# Designing a minibinder against PaaZ

The target is PaaZ, a bifunctional bacterial protein, and the sequence here may cover just one domain. The site is a surface of strands and adjoining loops, mixing hydrophobic, polar and charged side chains.

Target sequence: MTEITSTCGFLEQHFDEIEEGARFRSRGRTVTEADILQWCALTGDWYVLHTDAHHAAQTRFGQRIAPGLMLLAYAAGLGIPPAAPAIVANYGSDVLRFTAPAFIGDTIHLEAAVLEKTVKRAGTDGVLRLQWNVHNQNGLLLMASELRILMAFQGASQ

The binder has 78 residues and meets this surface with two helices.

Starting binder sequence: MTPEEAAALKKEYRRQYKALNDKMVARVLREAPEFLRRMASGDEAQRAEGRAMMGAHLERNAVDKARLDEIQRLIRGA

Predicted complex (target, then binder):
């Protein structure tokens, strides 16, 4: 039986509970025209490759593509739990690459893994370095990245 | 194994993990443009070739991904 969760379960744990090498695969999310248009309206990014089907048809892509930063934003929704009390802060993203396009109709998912744990203040908090990758329905890598998240230890607010 | 030897071993495995992951990312960047271009072609023969190229790409990445998983297990055990 495949375990499908709405968000990443190991991020609901405290730093000291999370195992290095823990992995997560998210549910799928289909990229629609509405997603792209809402992103463009929200951000002000109306670049023609995302919005003009006639223009996009004449490019090497052959059709409109999703903005790369939209994939990163959607990965946060696929992975970050809405209630994760041990998450203190997002320390950023390293090694962010958009490796292949996402097309309208593609279904994306997040694959995450704990690559490294680094204690920052003993008994208080530490940083998780996470693999944070987006793939399409064929398994093609669309976005490669690493996230750094500051996480609290159990009992750190005492 | 001493704590110093364990730390050195973990560091080496992390180096190997990064190198292999970088290789896999570079492969997508290098190969995806051509097979995606063929898959978007109006010519069915070109589309079929593009799908075959993508399949071969995914198989090579699957081999490397399995090695990444093994390296991560070695890191966890060190």
């Amino acid at each position: 039986m495949t375990e499908i969760t709405s968000t990443c379960g190991f991020l609901e744990q405290h730093f000291d509970e999370i195992e290095e090498g823990a992995r997560f695969r998210s549910r799928g999310r289909t990229v629609t025209e509405a997603d792209i248009l809402q992103w463009c309206a929200l951000t002000g990014d109306w670049y023609v490759l995302h919005t003009d089907a006639h223009h996009a048809a004449q490019t090497r892509f052959g059709q409109r593509i999703a903005p790369g930063l939209m994939l990163l934003a959607y990965a946060a929704g696929l992975g970050i739990p809405p209630a994760a009390p041990a998450i203190v802060a997002n320390y950023g993203s390293d090694v962010l690459r958009f490796t292949a396009p996402a097309f309208i109709g593609d279904t994306i998912h997040l694959e995450a893994a704990v690559l490294e744990k680094t204690v920052k203040r003993a008994g208080t908090d530490g940083v998780l370095r996470l693999q944070w990758n987006v793939h399409n329905q064929n398994g093609l890598l669309l976005m490669a990245s690493e996230l750094r998240i500051l996480m609290a230890f159990q009992g750190a607010s005492q | 194994m001493t704590p110093e030897e364990a730390a050195a071993l973990k560091k080496e495995y992390r180096r190997q993990y990064k190198a292999l992951n970088d290789k896999m990312v570079a492969r997508v960047l290098r190969e995806a443009p051509e097979f995606l271009r063929r898959m978007a072609s109006g010519d069915e023969a070109q589309r079929a070739e593009g799908r075959a190229m993508m399949g071969a790409h995914l198989e090579r990445n699957a081999v490397d991904k399995a090695r990444l998983d093994e390296i991560q297990r070695l890191i966890r055990g060190a």

Every structure and every effect on binding below is a prediction model's presumably sensible guess, not a measurement. Each trial mutates the working design, meaning the best binder so far. Target residues are labelled as such, and all others belong to the binder.

## Helix 1 beside target T99

Trial 1 makes L29->D, replacing a leucine that rests on target T99. The mutation is predicted to diminish binding. Aspartate forms a salt bridge with target R97 but leaves target T99, suggesting that the charge pair does not repay the lost packing.

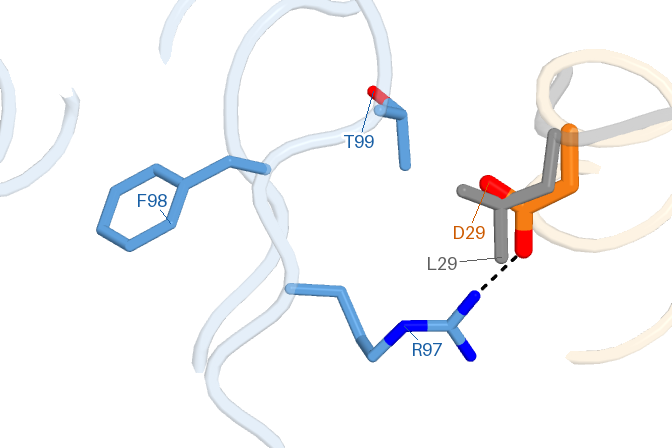
L29->D near target R97, F98 and T99, with the old side chain gray, the new one orange and target residues blue. Dashes in these pictures mark polar contacts in a single prediction; a bond that most other predictions lack is treated as absent in the text.

Trial 2 tries L29->N at the same contact with target T99. Predicted affinity is lower. Asparagine keeps the contact, but a short polar side chain is probably a poorer packing partner than leucine.

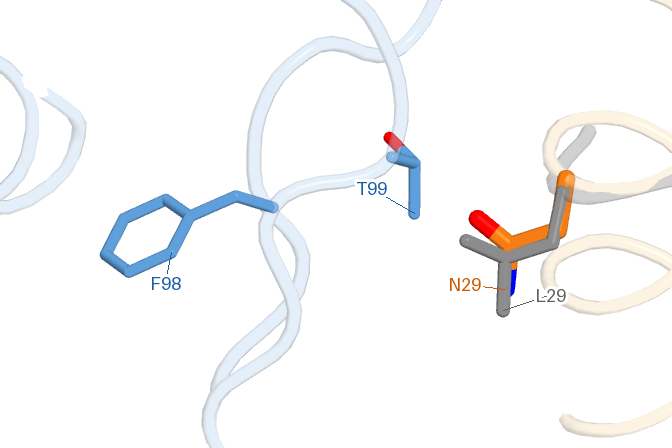
L29->N beside target F98 and T99.

## Contacts with the target's loops

Trial 3 combines K10->M/L58->V. K10 on helix 1 grazes target E20, while L58 on helix 2 lies against target N138 and L140. The pair is predicted to be deleterious. M10 meets target E20, and V58 trades target L140 for target G139. N21 gains a hydrogen bond to target N133, but R14 loses its salt bridge to target E116 and Y17 its hydrogen bond to target Q131. Either mutation could be responsible.

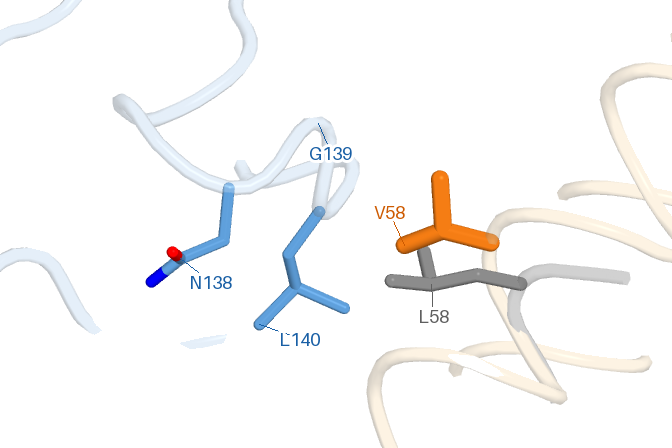
L58->V beside target N138, G139 and L140.

Trial 4 makes L36->Q, where helix 1 leans on target P101. By the model, this variant is far less likely to bind. It cannot be placed reliably on the target, which suggests that hydrophobic contact with the proline helps anchor the binder.

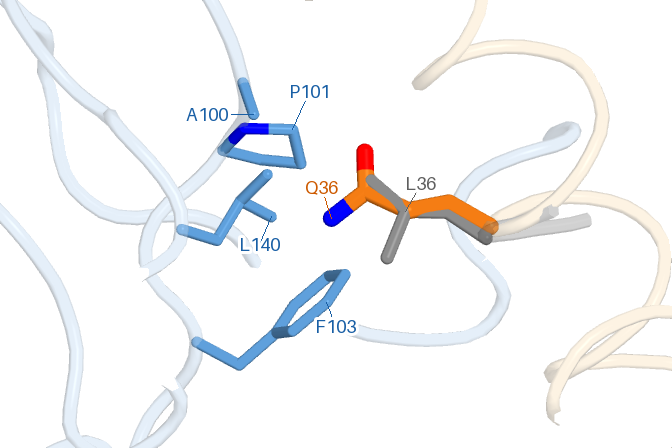
L36->Q near target A100, P101, F103 and L140.

Trial 5, F35->W/L36->K, changes neighbours that touch target L140 and P101, respectively. Predicted affinity is much lower, again without a dependable binding orientation. A charge at position 36 could suffice, given the glutamine result, though tryptophan's bulk may contribute.

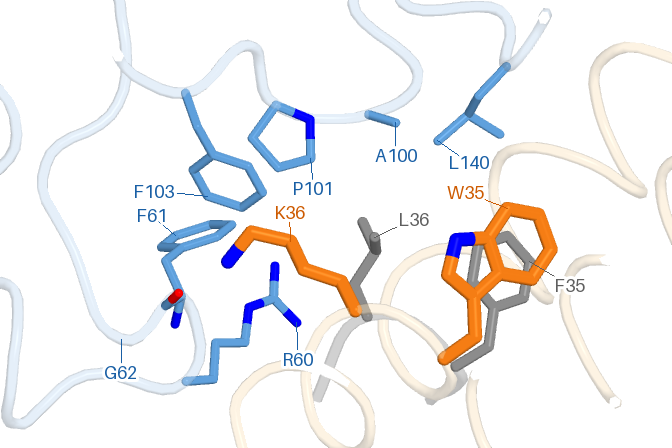
F35->W/L36->K laid onto the earlier design's pose, near target R60, F61, P101 and L140.

## Around the target's arginines

Trial 6 applies L29->E to the still unchanged starting design, replacing the leucine on target T99. This is predicted to boost binding, and E29 enters the working design. Glutamate both touches target T99 and pairs with target R97, while R76 gains contacts with target E20 and G21. One methylene longer than aspartate, it plausibly preserves packing while holding its polar end farther out.

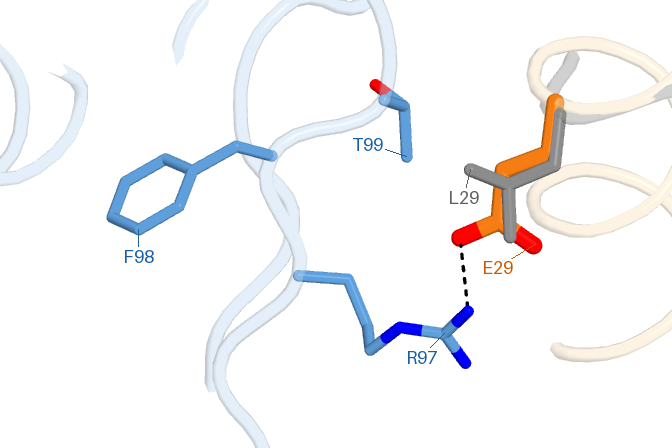
L29->E beside target R97, F98 and T99.

Trial 7 makes R37->E/Q72->M. R37 on helix 1 only brushes target R60, while Q72 on helix 2 touches target G21 and hydrogen-bonds to the backbone of target V114. The pair is predicted to be beneficial, and both mutations are kept. E37 settles against target R60, and M72 spreads over target G21, R23, A113 and L115. D69 adds packing against target R23, although M54 leaves target N138 and R76 leaves target E20. Broader packing and relief of charge repulsion are both plausible causes, but neither mutation is tested alone.

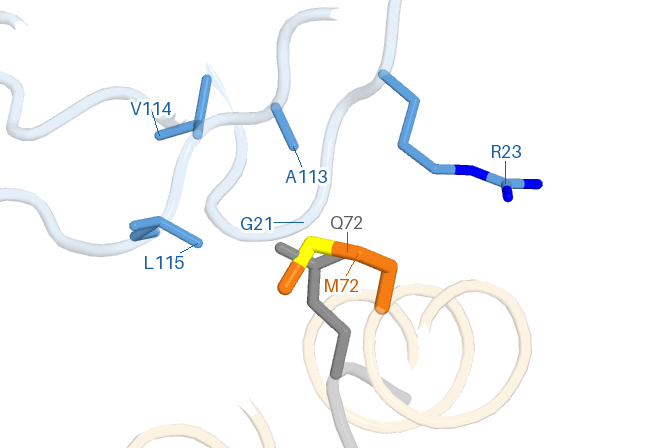
Q72->M among target G21, R23, A113, V114 and L115.

Trial 8 puts E37->Y against target R60. The change is predicted to be neutral, so E37 stays. Tyrosine touches the same arginine, implying that a negative charge is not essential here.

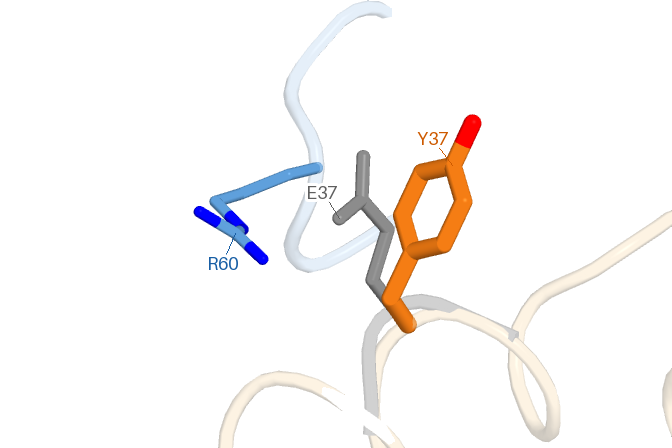
E37->Y beside target R60.

## The surface around target L141 and T99

Trial 9 makes N61->H at a helix 2 position with no consistent target contact. Predicted affinity is higher, and H61 joins the working design. The larger ring reaches target L141, probably filling unused space, even as K65 comes near the like charge of target R25.

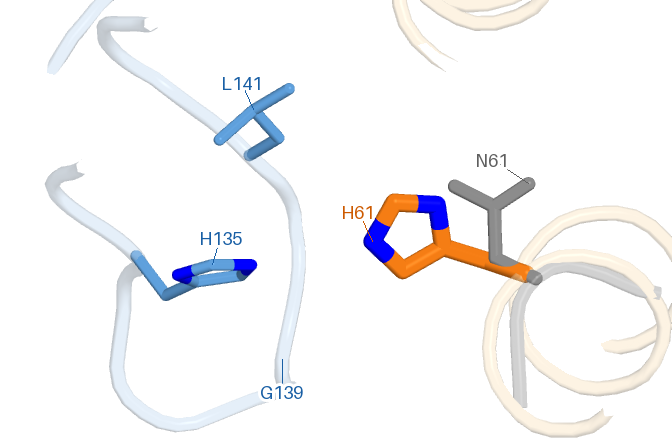
N61->H near target H135, G139 and L141.

Trial 10, E29->Q, alters the glutamate that engages target R97 and T99. Predicted affinity is about the same, and E29 is retained. Glutamine keeps the packing without the salt bridge. Among the polar residues tried here, length therefore seems to matter more than charge, although new contacts, including a salt bridge from E34 to target R60, may compensate.

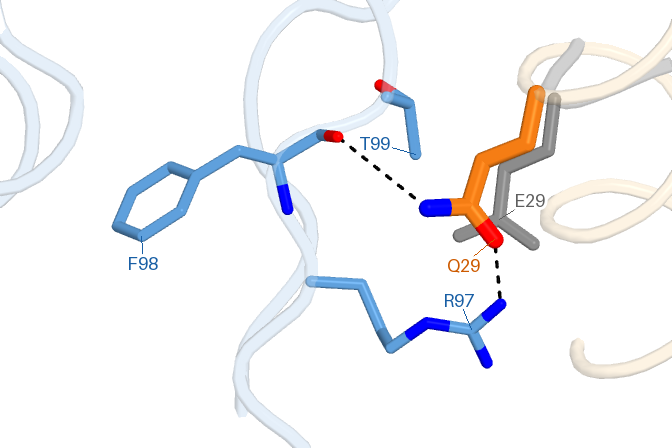
E29->Q beside target R97, F98 and T99.

Trial 11 introduces V28->P where helix 1 sits on target T99 and L141. It is predicted to diminish binding sharply. Proline keeps both contacts, but E37 leaves target R60 and I75 leaves target E20. Lacking a backbone amide hydrogen, proline probably distorts the helix.

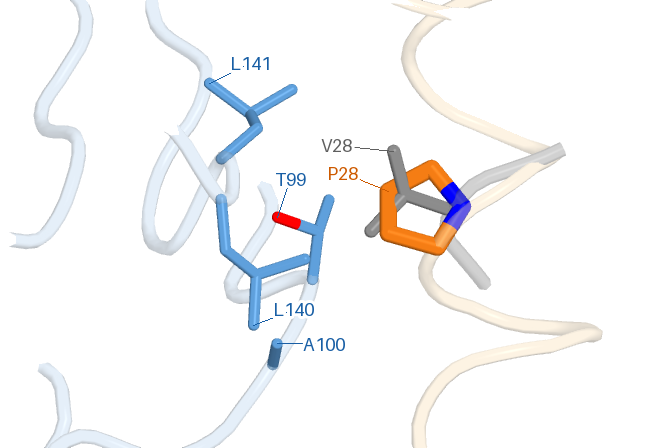
V28->P near target T99, A100, L140 and L141.

## The loop carrying target L140

Trial 12, F35->Y, adds a hydroxyl to the ring resting on target L140. This is predicted to be strongly deleterious. Tyrosine hardly reaches that leucine, perhaps because accommodating the polar group displaces the ring.

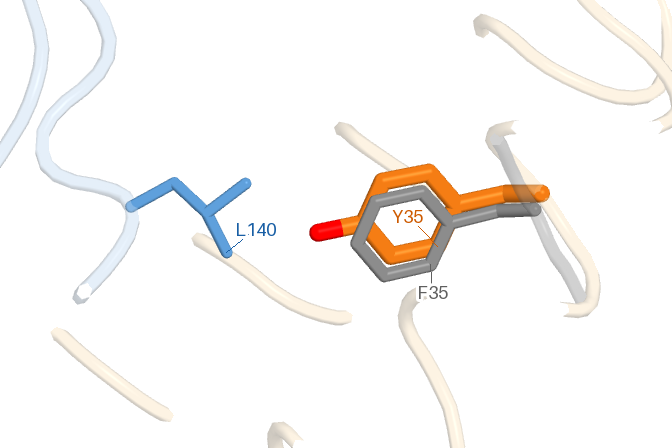
F35->Y beside target L140.

Trial 13 combines E37->F/L58->Y. E37 contacts target R60, here with a salt bridge too, and L58 lies on target N138 and L140. The model makes this variant much less likely to bind. F37 still touches target R60. Y58 hydrogen-bonds to the backbone of target N138 but loses target L140, and K65 loses its salt bridge to target E111. Since position 37 tolerates tyrosine, Y58 is the likelier cause, though it is not isolated.

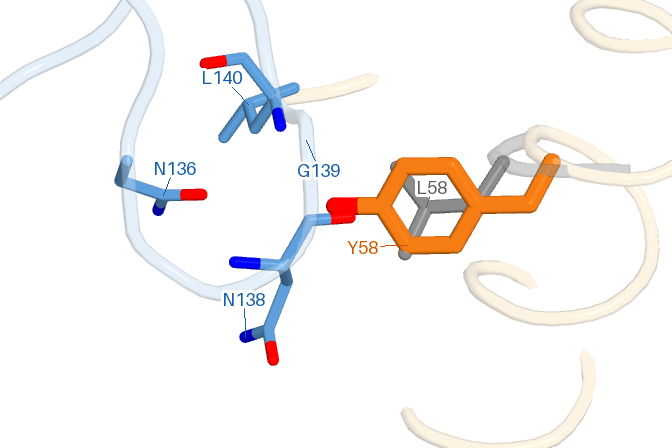
L58->Y near target N136, N138, G139 and L140.

Trial 14 makes H57->V at a helix 2 residue that just skims target L140. Predicted affinity is far lower. Valine finds no lasting partner, while I75 and R76 lose their contacts with target E20 and G21, respectively. The small local change does not explain so large an effect.

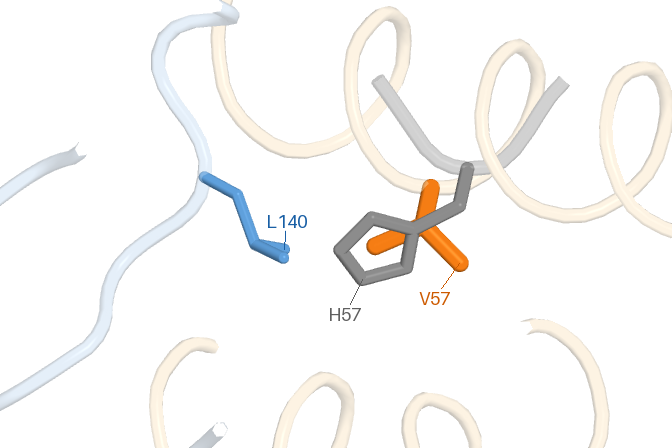
H57->V beside target L140.

## The strand surface and its surroundings

Trial 15, N21->Q, lengthens a helix 1 residue in marginal contact with target N133. The mutation is predicted to boost binding and is carried forward. Glutamine hydrogen-bonds to target N133, probably because the extra methylene brings its amide within range. L58 also gains contact with target G139.

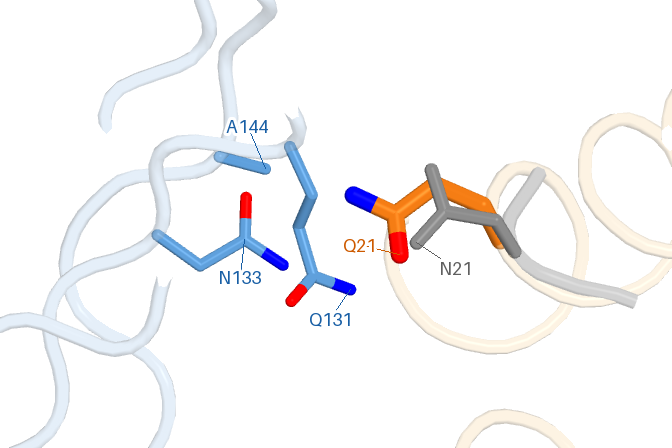
N21->Q near target Q131, N133 and A144.

Trial 16 makes A45->G in helix 2, where alanine has no regular target partner. It is predicted to be neutral, and A45 remains. Glycine makes no steady contact either, as expected for a position outside the interface.

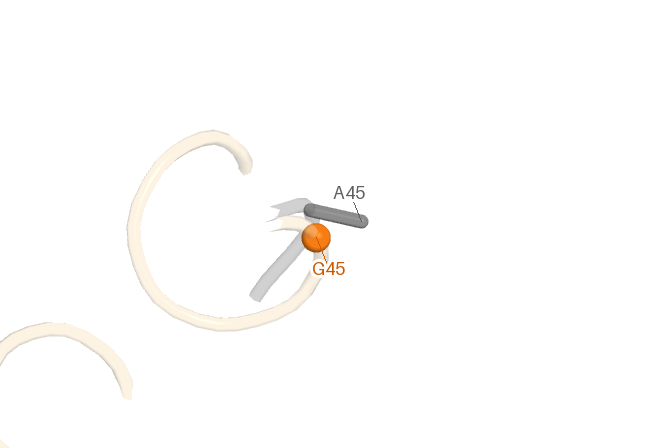
A45->G, with no target residue close enough to draw.

Trial 17 tries V28->L, enlarging the side chain on target T99 and L141. Predicted affinity is much lower. Leucine retains both contacts, but packing is lost between Y17 and target Q131, V25 and target R97, and E29 and target T99. The added bulk may prop helix 1 away from the surface.

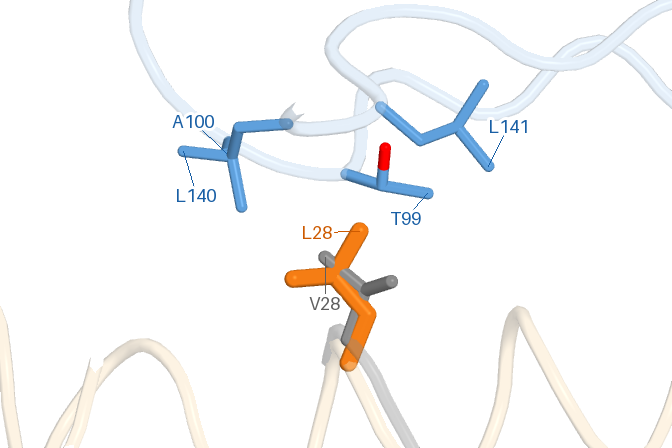
V28->L near target T99, A100, L140 and L141.

## The whole interface

The best design overall carries N21->Q/L29->E/R37->E/N61->H/Q72->M. Its predicted affinity is far higher than the starting design's, and its interface is modelled with confidence.

Final binder sequence: MTPEEAAALKKEYRRQYKALQDKMVARVEREAPEFLERMASGDEAQRAEGRAMMGAHLERHAVDKARLDEIMRLIRGA

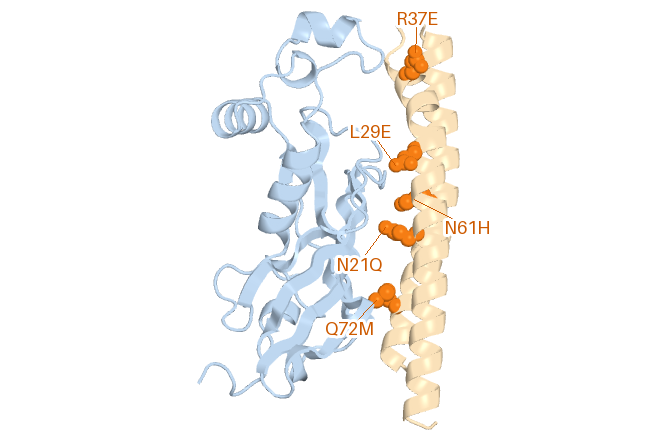
The final complex, with the target pale blue, the binder pale orange and side chains that differ from the start as orange spheres.

The predictions favor a closely fitted hydrophobic centre: compact V28 on target T99 and L141, F35 and L58 on target L140, and L36 on target P101. H61 extends this patch and, in the final model, hydrogen-bonds to target H135.

Around it, they favor polar side chains with enough reach: glutamine at 21, and glutamate or glutamine at 29. Methionine at 72 is favored in combination with glutamate or tyrosine at 37. Salt bridges from K10 and R14 to target E20, K65 to target E111, and D69 to target R23 complement the surface charges.

The predictions argue against short polar residues at 29, proline or extra bulk at 28, polar groups at 35 and 36, and valine in place of H57. Less certainly, they also disfavor replacements at 58 that give up contact with target L140.